# A minibinder against a Streptosporangiales luciferase domain-containing protein

The target was a luciferase domain-containing protein from Streptosporangiales, possibly a single domain of it.

Target sequence: MAGMTAWRRTAERHGPYVARAVAEFRSWPALAVSDTRRGPKFAVHGTEILRLSGADEVQVRLTAPAIDRLAPYLRECGQVQACPDRAWVAVQVDAEPDLDLLFALTSVAIKEHVA

The starting design was a 69-residue minibinder: EILFYYSLDLLRYLLSRYKKFEVRISRKILEKIEKIFRAAFSEEEIEEMREVVEEFKERGGKLYIIVDD

Here is the predicted structure of the unmutated complex.
């Protein structure tokens, strides 16, 4: 029976830093939060800008033009990786400085979506 | 000093709720965040952030930034 391999992928659990980030984001006035079966969704003016994509990963919608402008500086950040969707970046969050970087990039994403 | 990793709305909210606000951040990550913010925000947006902080200080607010090595 082959069911054992499928169950290894049935639970995504958040690591401690992603959990702390989610708790913090709930307090941010610019982020509209809706709780769903798959977890919280965070949006600005109806556009989702944060994805909880893994135990130690949060994806941020910076937009493609902003990513292009920020590319030299994002490349200096080892925590930041490209996503298949060119409007998004993935941020690895498994230490305190990673949270600071995530919050900074989320602030940029908010700015890009409130104007 | 400017809180570069907060959105303007979040900065206004936090400073309106507290008379004392403290931020602890590592030197290396702060330098990376400053480069990102200077590239992402216009000079006008950065100046608006400064004005929010200055108004907070004028009302007697205390802002502490602790940079760790």
């Amino acid at each position: 029976m082959a069911g054992m391999t499928a169950w290894r992928r049935t639970a995504e659990r958040h690591g401690p830093y992603v959990a702390r980030a989610v708790a913090e984001f709930r307090s941010w006035p610019a982020l509209a939060v809706s709780d769903t079966r798959r977890g919280p969704k965070f949006a600005v003016h109806g556009t989702e800008i944060l994805r909880l994509s893994g135990a130690d990963e949060v994806q941020v919608r910076l937009t493609a033009p902003a990513i292009d402008r920020l590319a030299p500086y994002l490349r200096e950040c080892g925590q930041v990786q490209a996503c298949p969707d060119r409007a998004w970046v993935a941020v690895q969050v498994d230490a305190e400085p990673d949270l600071d970087l995530l919050f900074a990039l989320t602030s940029v994403a908010i700015k890009e979506h409130v104007a | 000093e400017i809180l570069f990793y907060y959105s303007l709305d979040l900065l206004r909210y936090l400073l309106s709720r507290y008379k004392k606000f403290e931020v602890r951040i590592s030197r290396k990550i702060l330098e990376k965040i400053e480069k990102i913010f200077r590239a992402a925000f216009s000079e006008e947006e950065i100046e608006e952030m400064r004005e929010v902080v200055e108004e907070f200080k004028e009302r007697g607010g205390k802002l502490y930034i602790i940079v760790d090595d």

The site on the target was mostly helical. L70, Y73, L101, A104, L105 and V108 formed a hydrophobic surface, bordered by the charged R69, E76, D100, K111 and E112, while W28 and P29 offered a further patch in a loop.

All structures and binding effects described here were predicted by computation, and none was measured. Each trial altered the incumbent, the best design up to that point, and only improvements were carried forward.

## 1. I25->H, I29->N and I36->F

Three binder isoleucines were replaced together. I25, in the first strand, had touched target D100. In the second helix, I29 had met target P97, D100 and L101, and I36 had met target L70 and L105. The variant was predicted to be a far worse binder than the incumbent, and no reliable complex emerged. Added polarity or aromatic bulk may have spoiled the fit, but their effects could not be separated.

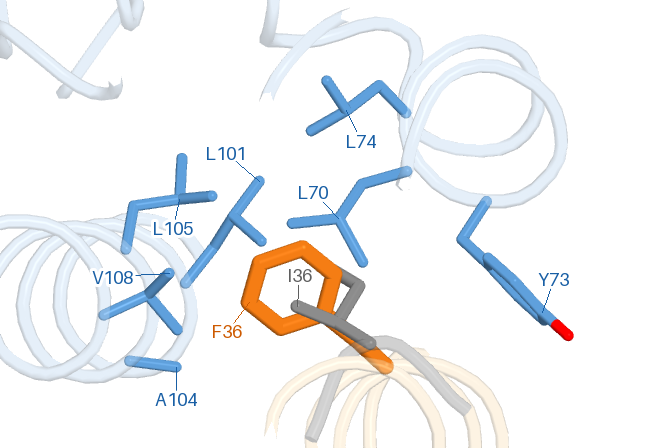
I36->F among target L70, L105 and V108, with the old side chain gray, the new one orange and target residues blue. Dashes in these pictures mark polar contacts in a single prediction; a bond that most other predictions lack is treated as absent in the text.

## 2. I36->M

This substitution changed only the isoleucine resting against target L70 and L105. Its computed consequence for complex formation was a loss. Methionine kept target L105 but exchanged L70 for Y73, and binder K35 lost its salt bridge to target E76. A flexible chain probably filled this space less well than a compact, branched one.

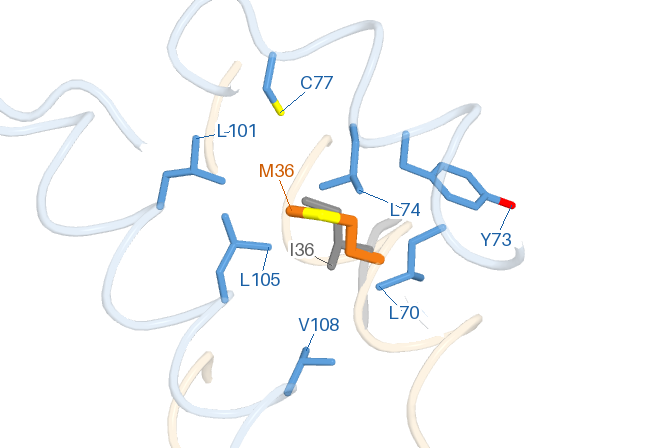
I36->M beside target L70, Y73 and L105.

## 3. A39->L

Binder A39, in the second helix, had lain against target Y73. Modelling A39->L suggested much poorer binding. Leucine reached target L70 as well, but binder Y5 parted from target F103 and A104, and binder K35 again lost its salt bridge. The larger side chain may have wedged apart closely fitted surfaces.

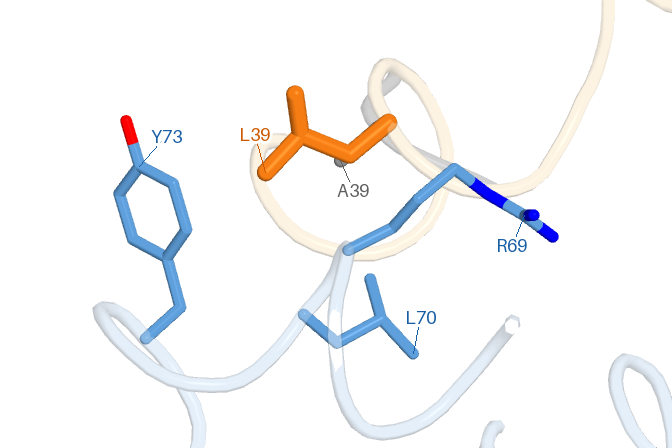
A39->L with target R69, L70 and Y73.

## 4. L10->M

In the binder's first helix, L10 had covered target W28 and P29. With L10->M, predicted binding ended up about as before, so leucine stayed. Methionine met the same residues, suggesting that this patch accepted either hydrophobic shape.

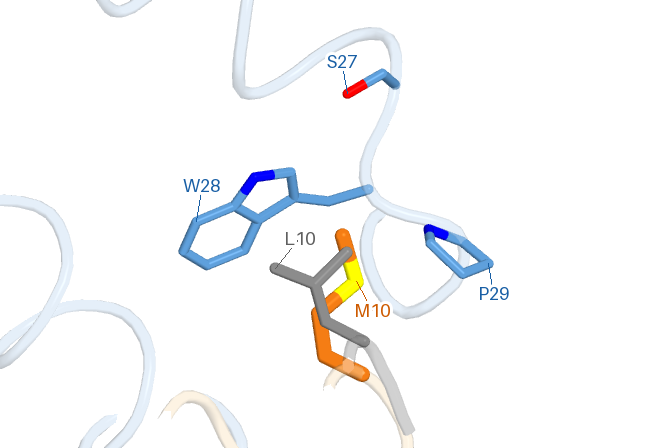
L10->M near target S27, W28 and P29.

## 5. S7->P, L10->Q and A40->E

Binder loop residue S7 had touched target I110 and made a backbone hydrogen bond to S107. Binder L10 had covered target W28 and P29, while A40 had contacted target L70 and V108, with a backbone hydrogen bond to K111. Predicted binding went up, and all three substitutions entered the incumbent.

P7 rested on target W28 and S107. Q10 kept the leucine's contacts and added a hydrogen bond to target S27. E40 retained the alanine's packing and formed a salt bridge with target R69, despite the like charge of E112 nearby. Polar pairing added to existing packing may have helped, although this trial could credit no single substitution.

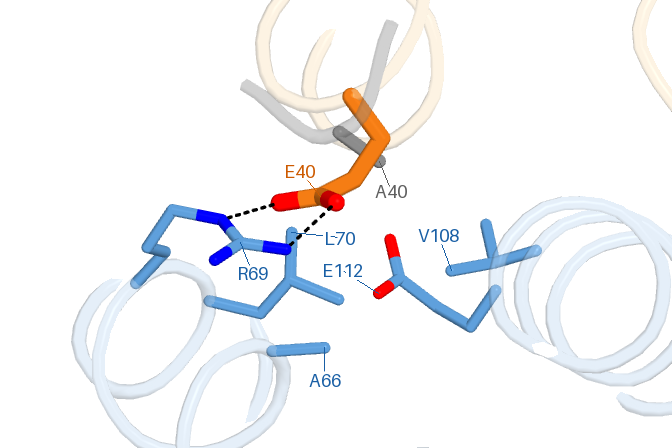
A40->E among target R69, L70, V108 and E112.

## 6. I36->Y

Tyrosine replaced the binder isoleucine that contacted target L70 and L105. In this variant, the modelled interaction was greatly weakened, and the binder could not be placed with confidence. As with methionine, shape was a likely problem, here perhaps compounded by burial of a hydroxyl group.

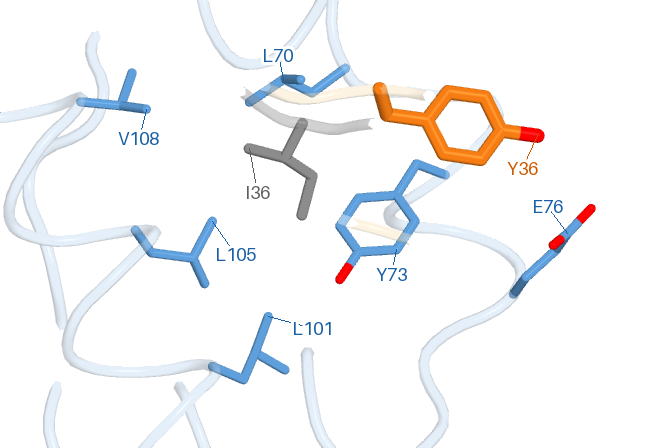
I36->Y with target L70, Y73 and L105.

## 7. K35->Y

Binder K35 had leaned on target Y73 from the second helix. The K35->Y variant was predicted to be a worse binder than the incumbent. Tyrosine still met Y73, but binder A39 lost its contact with that ring, and binder K32 shifted its hydrogen bonding from target E76 to Y73. The added ring may have unsettled its neighbours.

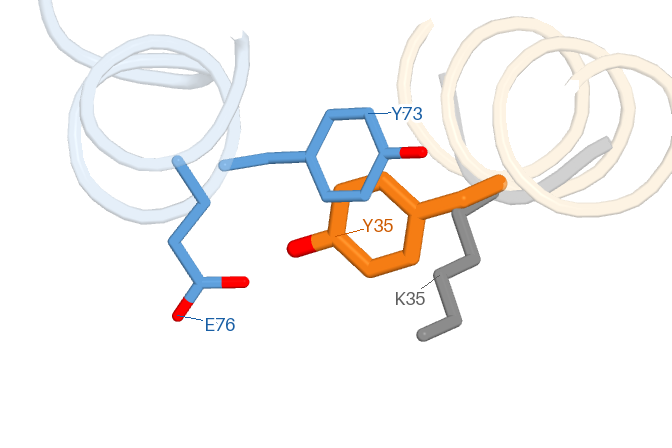
K35->Y beside target Y73 and E76.

## 8. Y5->K

Binder loop residue Y5 had touched target D100, F103 and A104, with a hydrogen bond to D100 and a backbone hydrogen bond to S107. Y5->K brought a computed gain in complex formation and was carried forward. Lysine formed a salt bridge with target D100 while keeping the F103 contact and the bond to S107. It probably suited this spot because its hydrocarbon stem could lie on the ring while its positive tip paired with the acid.

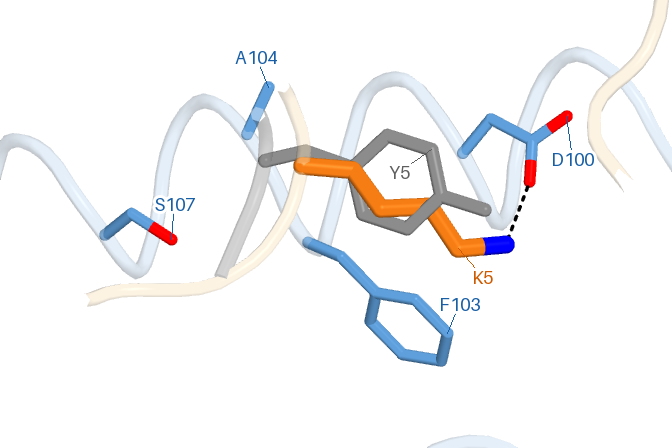
Y5->K with target D100, F103, A104 and S107.

## 9. Y6->N, K32->M and E40->S

Binder Y6 had only grazed target E24, W28 and S107. K32 had touched target E76 and C77, hydrogen-bonding to the E76 backbone, and E40 had engaged target R69, L70, V108 and K111. Modelling the three substitutions suggested much poorer binding.

The binder shifted. N6 brushed target I110 and V114, M32 met target Y73, E76 and C77, and S40 retained only target V108. The salt bridges to target R69 and D100 both disappeared, plausibly contributing to the loss, but no one substitution could be blamed.

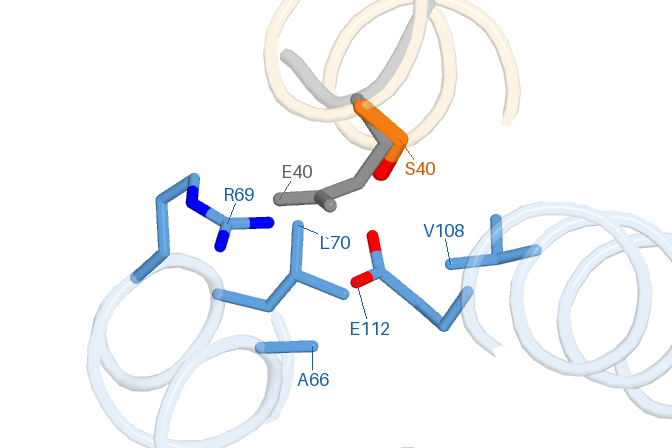
E40->S near target R69, L70 and V108.

## 10. A39->M, E40->D and F41->L

Binder A39 had touched target Y73, E40 had paired with target R69, and F41 had rested on target S107, V108 and K111. With all three replaced, the design ended up binding far worse in the prediction, which gave no dependable arrangement. Crowding at position 39, shorter reach at 40 and loss of the ring at 41 were all possible causes.

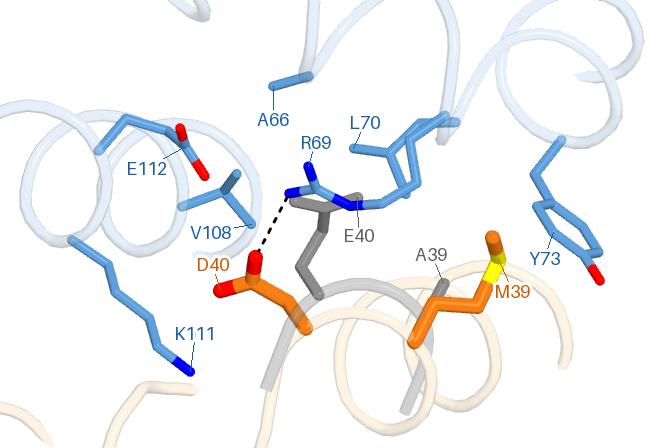
E40->D and A39->M with target R69, Y73, V108 and K111.

## 11. P7->S

This substitution restored the original serine where proline had contacted target W28 and S107. Predicted binding went down. Serine touched S107 and regained its backbone hydrogen bond there, but lost W28. The reversion showed that proline contributed in its own right, perhaps by packing against the tryptophan or stiffening the binder's loop.

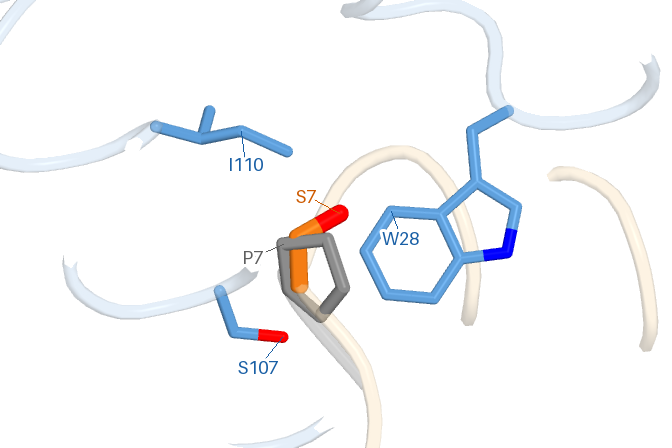
P7->S beside target W28, S107 and I110.

## 12. F41->P

Binder F41, in the loop after the second helix, had covered target S107, V108 and K111. In the F41->P variant, the computed interaction was severely weakened, leaving no trustworthy complex. Proline removed a broad aromatic surface and may also have distorted the backbone.

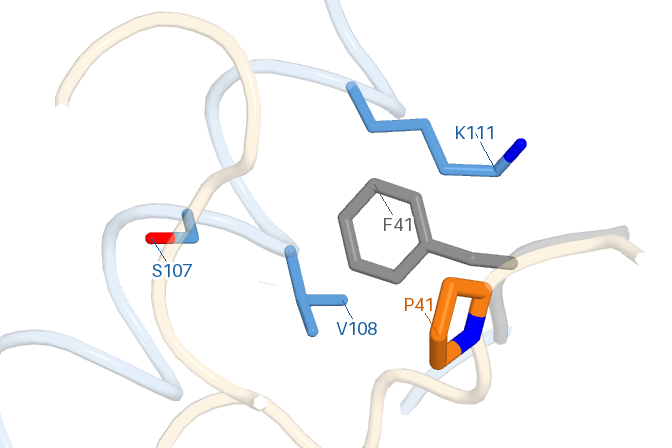
F41->P, laid onto the earlier design's pose, with target S107, V108 and K111.

## 13. K32->L

From the second helix, binder K32 had touched target E76 and C77 and hydrogen-bonded to the E76 backbone. The K32->L variant was predicted to be a better binder and became the incumbent. Leucine gave up that bond and settled against target Y73 and C77. Hydrophobic packing here was apparently worth more than a polar contact for which water could compete.

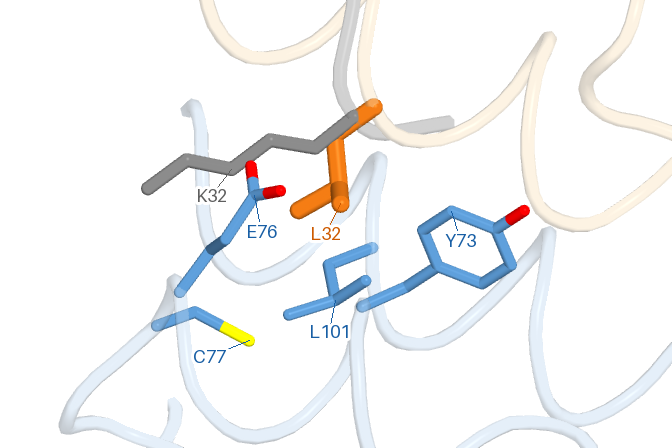
K32->L among target Y73, E76, C77 and L101.

## 14. I33->L

The neighbouring binder residue, I33, had contacted target L101 and A104. I33->L made no clear difference to predicted complex formation and was not retained. Leucine kept both contacts and added target D100, suggesting tolerance for either branching pattern.

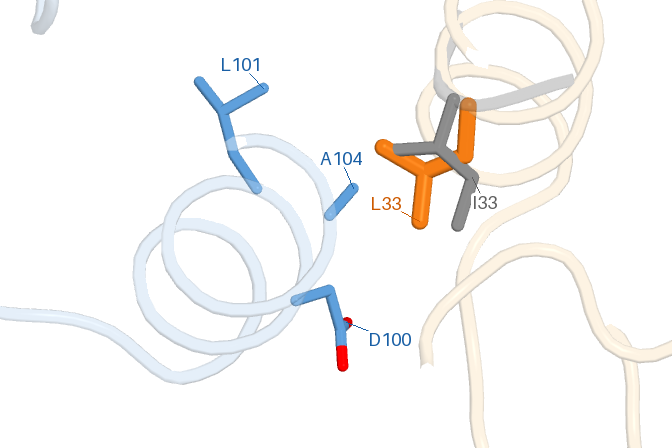
I33->L with target D100, L101 and A104.

## 15. Y6->R

In this incumbent, binder loop residue Y6 had rested on target W28. Modelling Y6->R suggested much poorer binding. Arginine found no lasting partner, and nearby contacts fell away: binder K5 with target F103, binder D9 with target P29, and binder Q10 with target S27. Tyrosine may therefore have helped to position the whole segment.

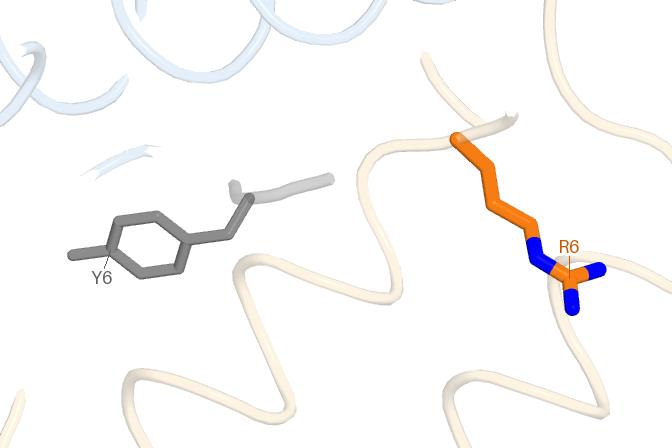
Y6->R, with the old binder laid onto the new pose and no target residue close enough to draw.

## 16. D9->S

Binder D9, in the first helix, had touched target P29. With D9->S, the design was expected to bind about as well as before, and aspartate stayed. Serine preserved the contact, which apparently required no charge.

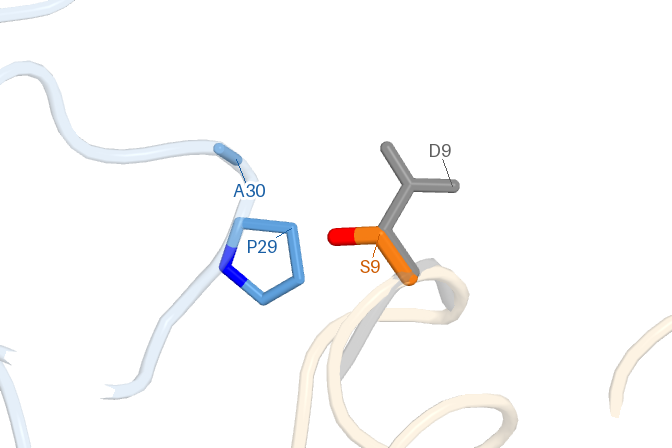
D9->S beside target P29 and A30.

## 17. E34->K

Binder E34, in the second helix, had made no persistent contact with the target. With E34->K, predicted binding went down. Lysine made none either, while binder I33 exchanged target L101 for D100. The contacts did not clearly explain the loss.

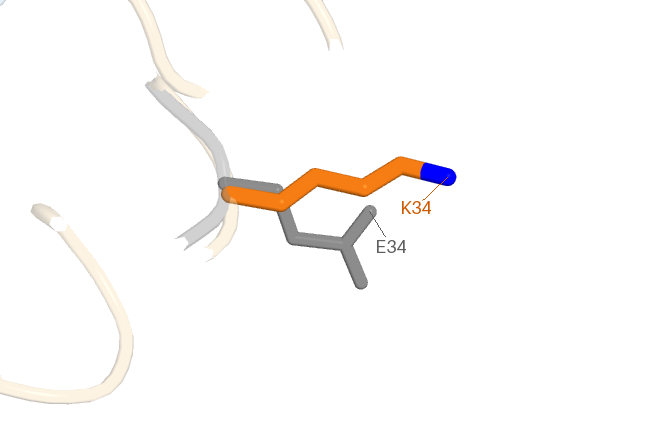
E34->K, with no target residue close enough to draw.

## What the predictions favored

The best design came from trial 13 and was predicted to bind far better than the start, with a confidently modelled interface. It carried Y5->K, S7->P, L10->Q, K32->L and A40->E.

Final sequence: EILFKYPLDQLRYLLSRYKKFEVRISRKILELIEKIFRAEFSEEEIEEMREVVEEFKERGGKLYIIVDD

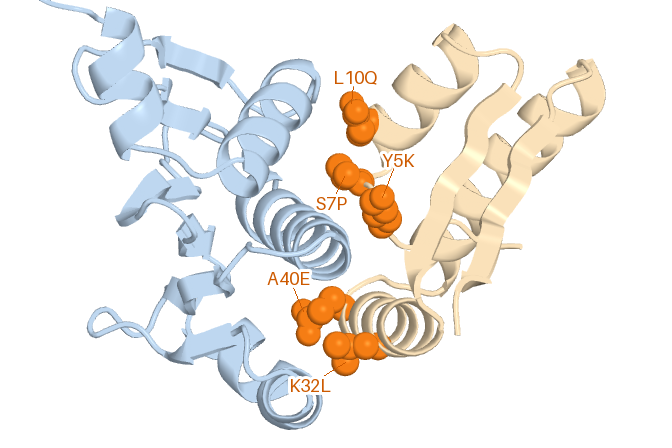
The final complex, with the target pale blue, the binder pale orange and side chains that differ from the start as orange spheres.

The predictions favored a closely fitted hydrophobic face on the binder: leucine at 32, isoleucine or leucine at 33, isoleucine at 36, a small alanine at 39 and phenylalanine at 41, alongside the untested F37. Around it, binder K5, E40 and E45 paired with the opposite charges of target D100, R69 and K111, although only the K5 substitution was tested alone. At target W28 and P29, the models preferred the rings of binder Y6 and P7, while positions 9 and 10 allowed some variation.

The changes to avoid, by these predictions, were methionine or tyrosine at 36, extra bulk at 39, tyrosine at 35, proline at 41, arginine at 6 and charge reversal at 34. A new contact was no assurance of better predicted binding, especially when it disturbed the existing fit.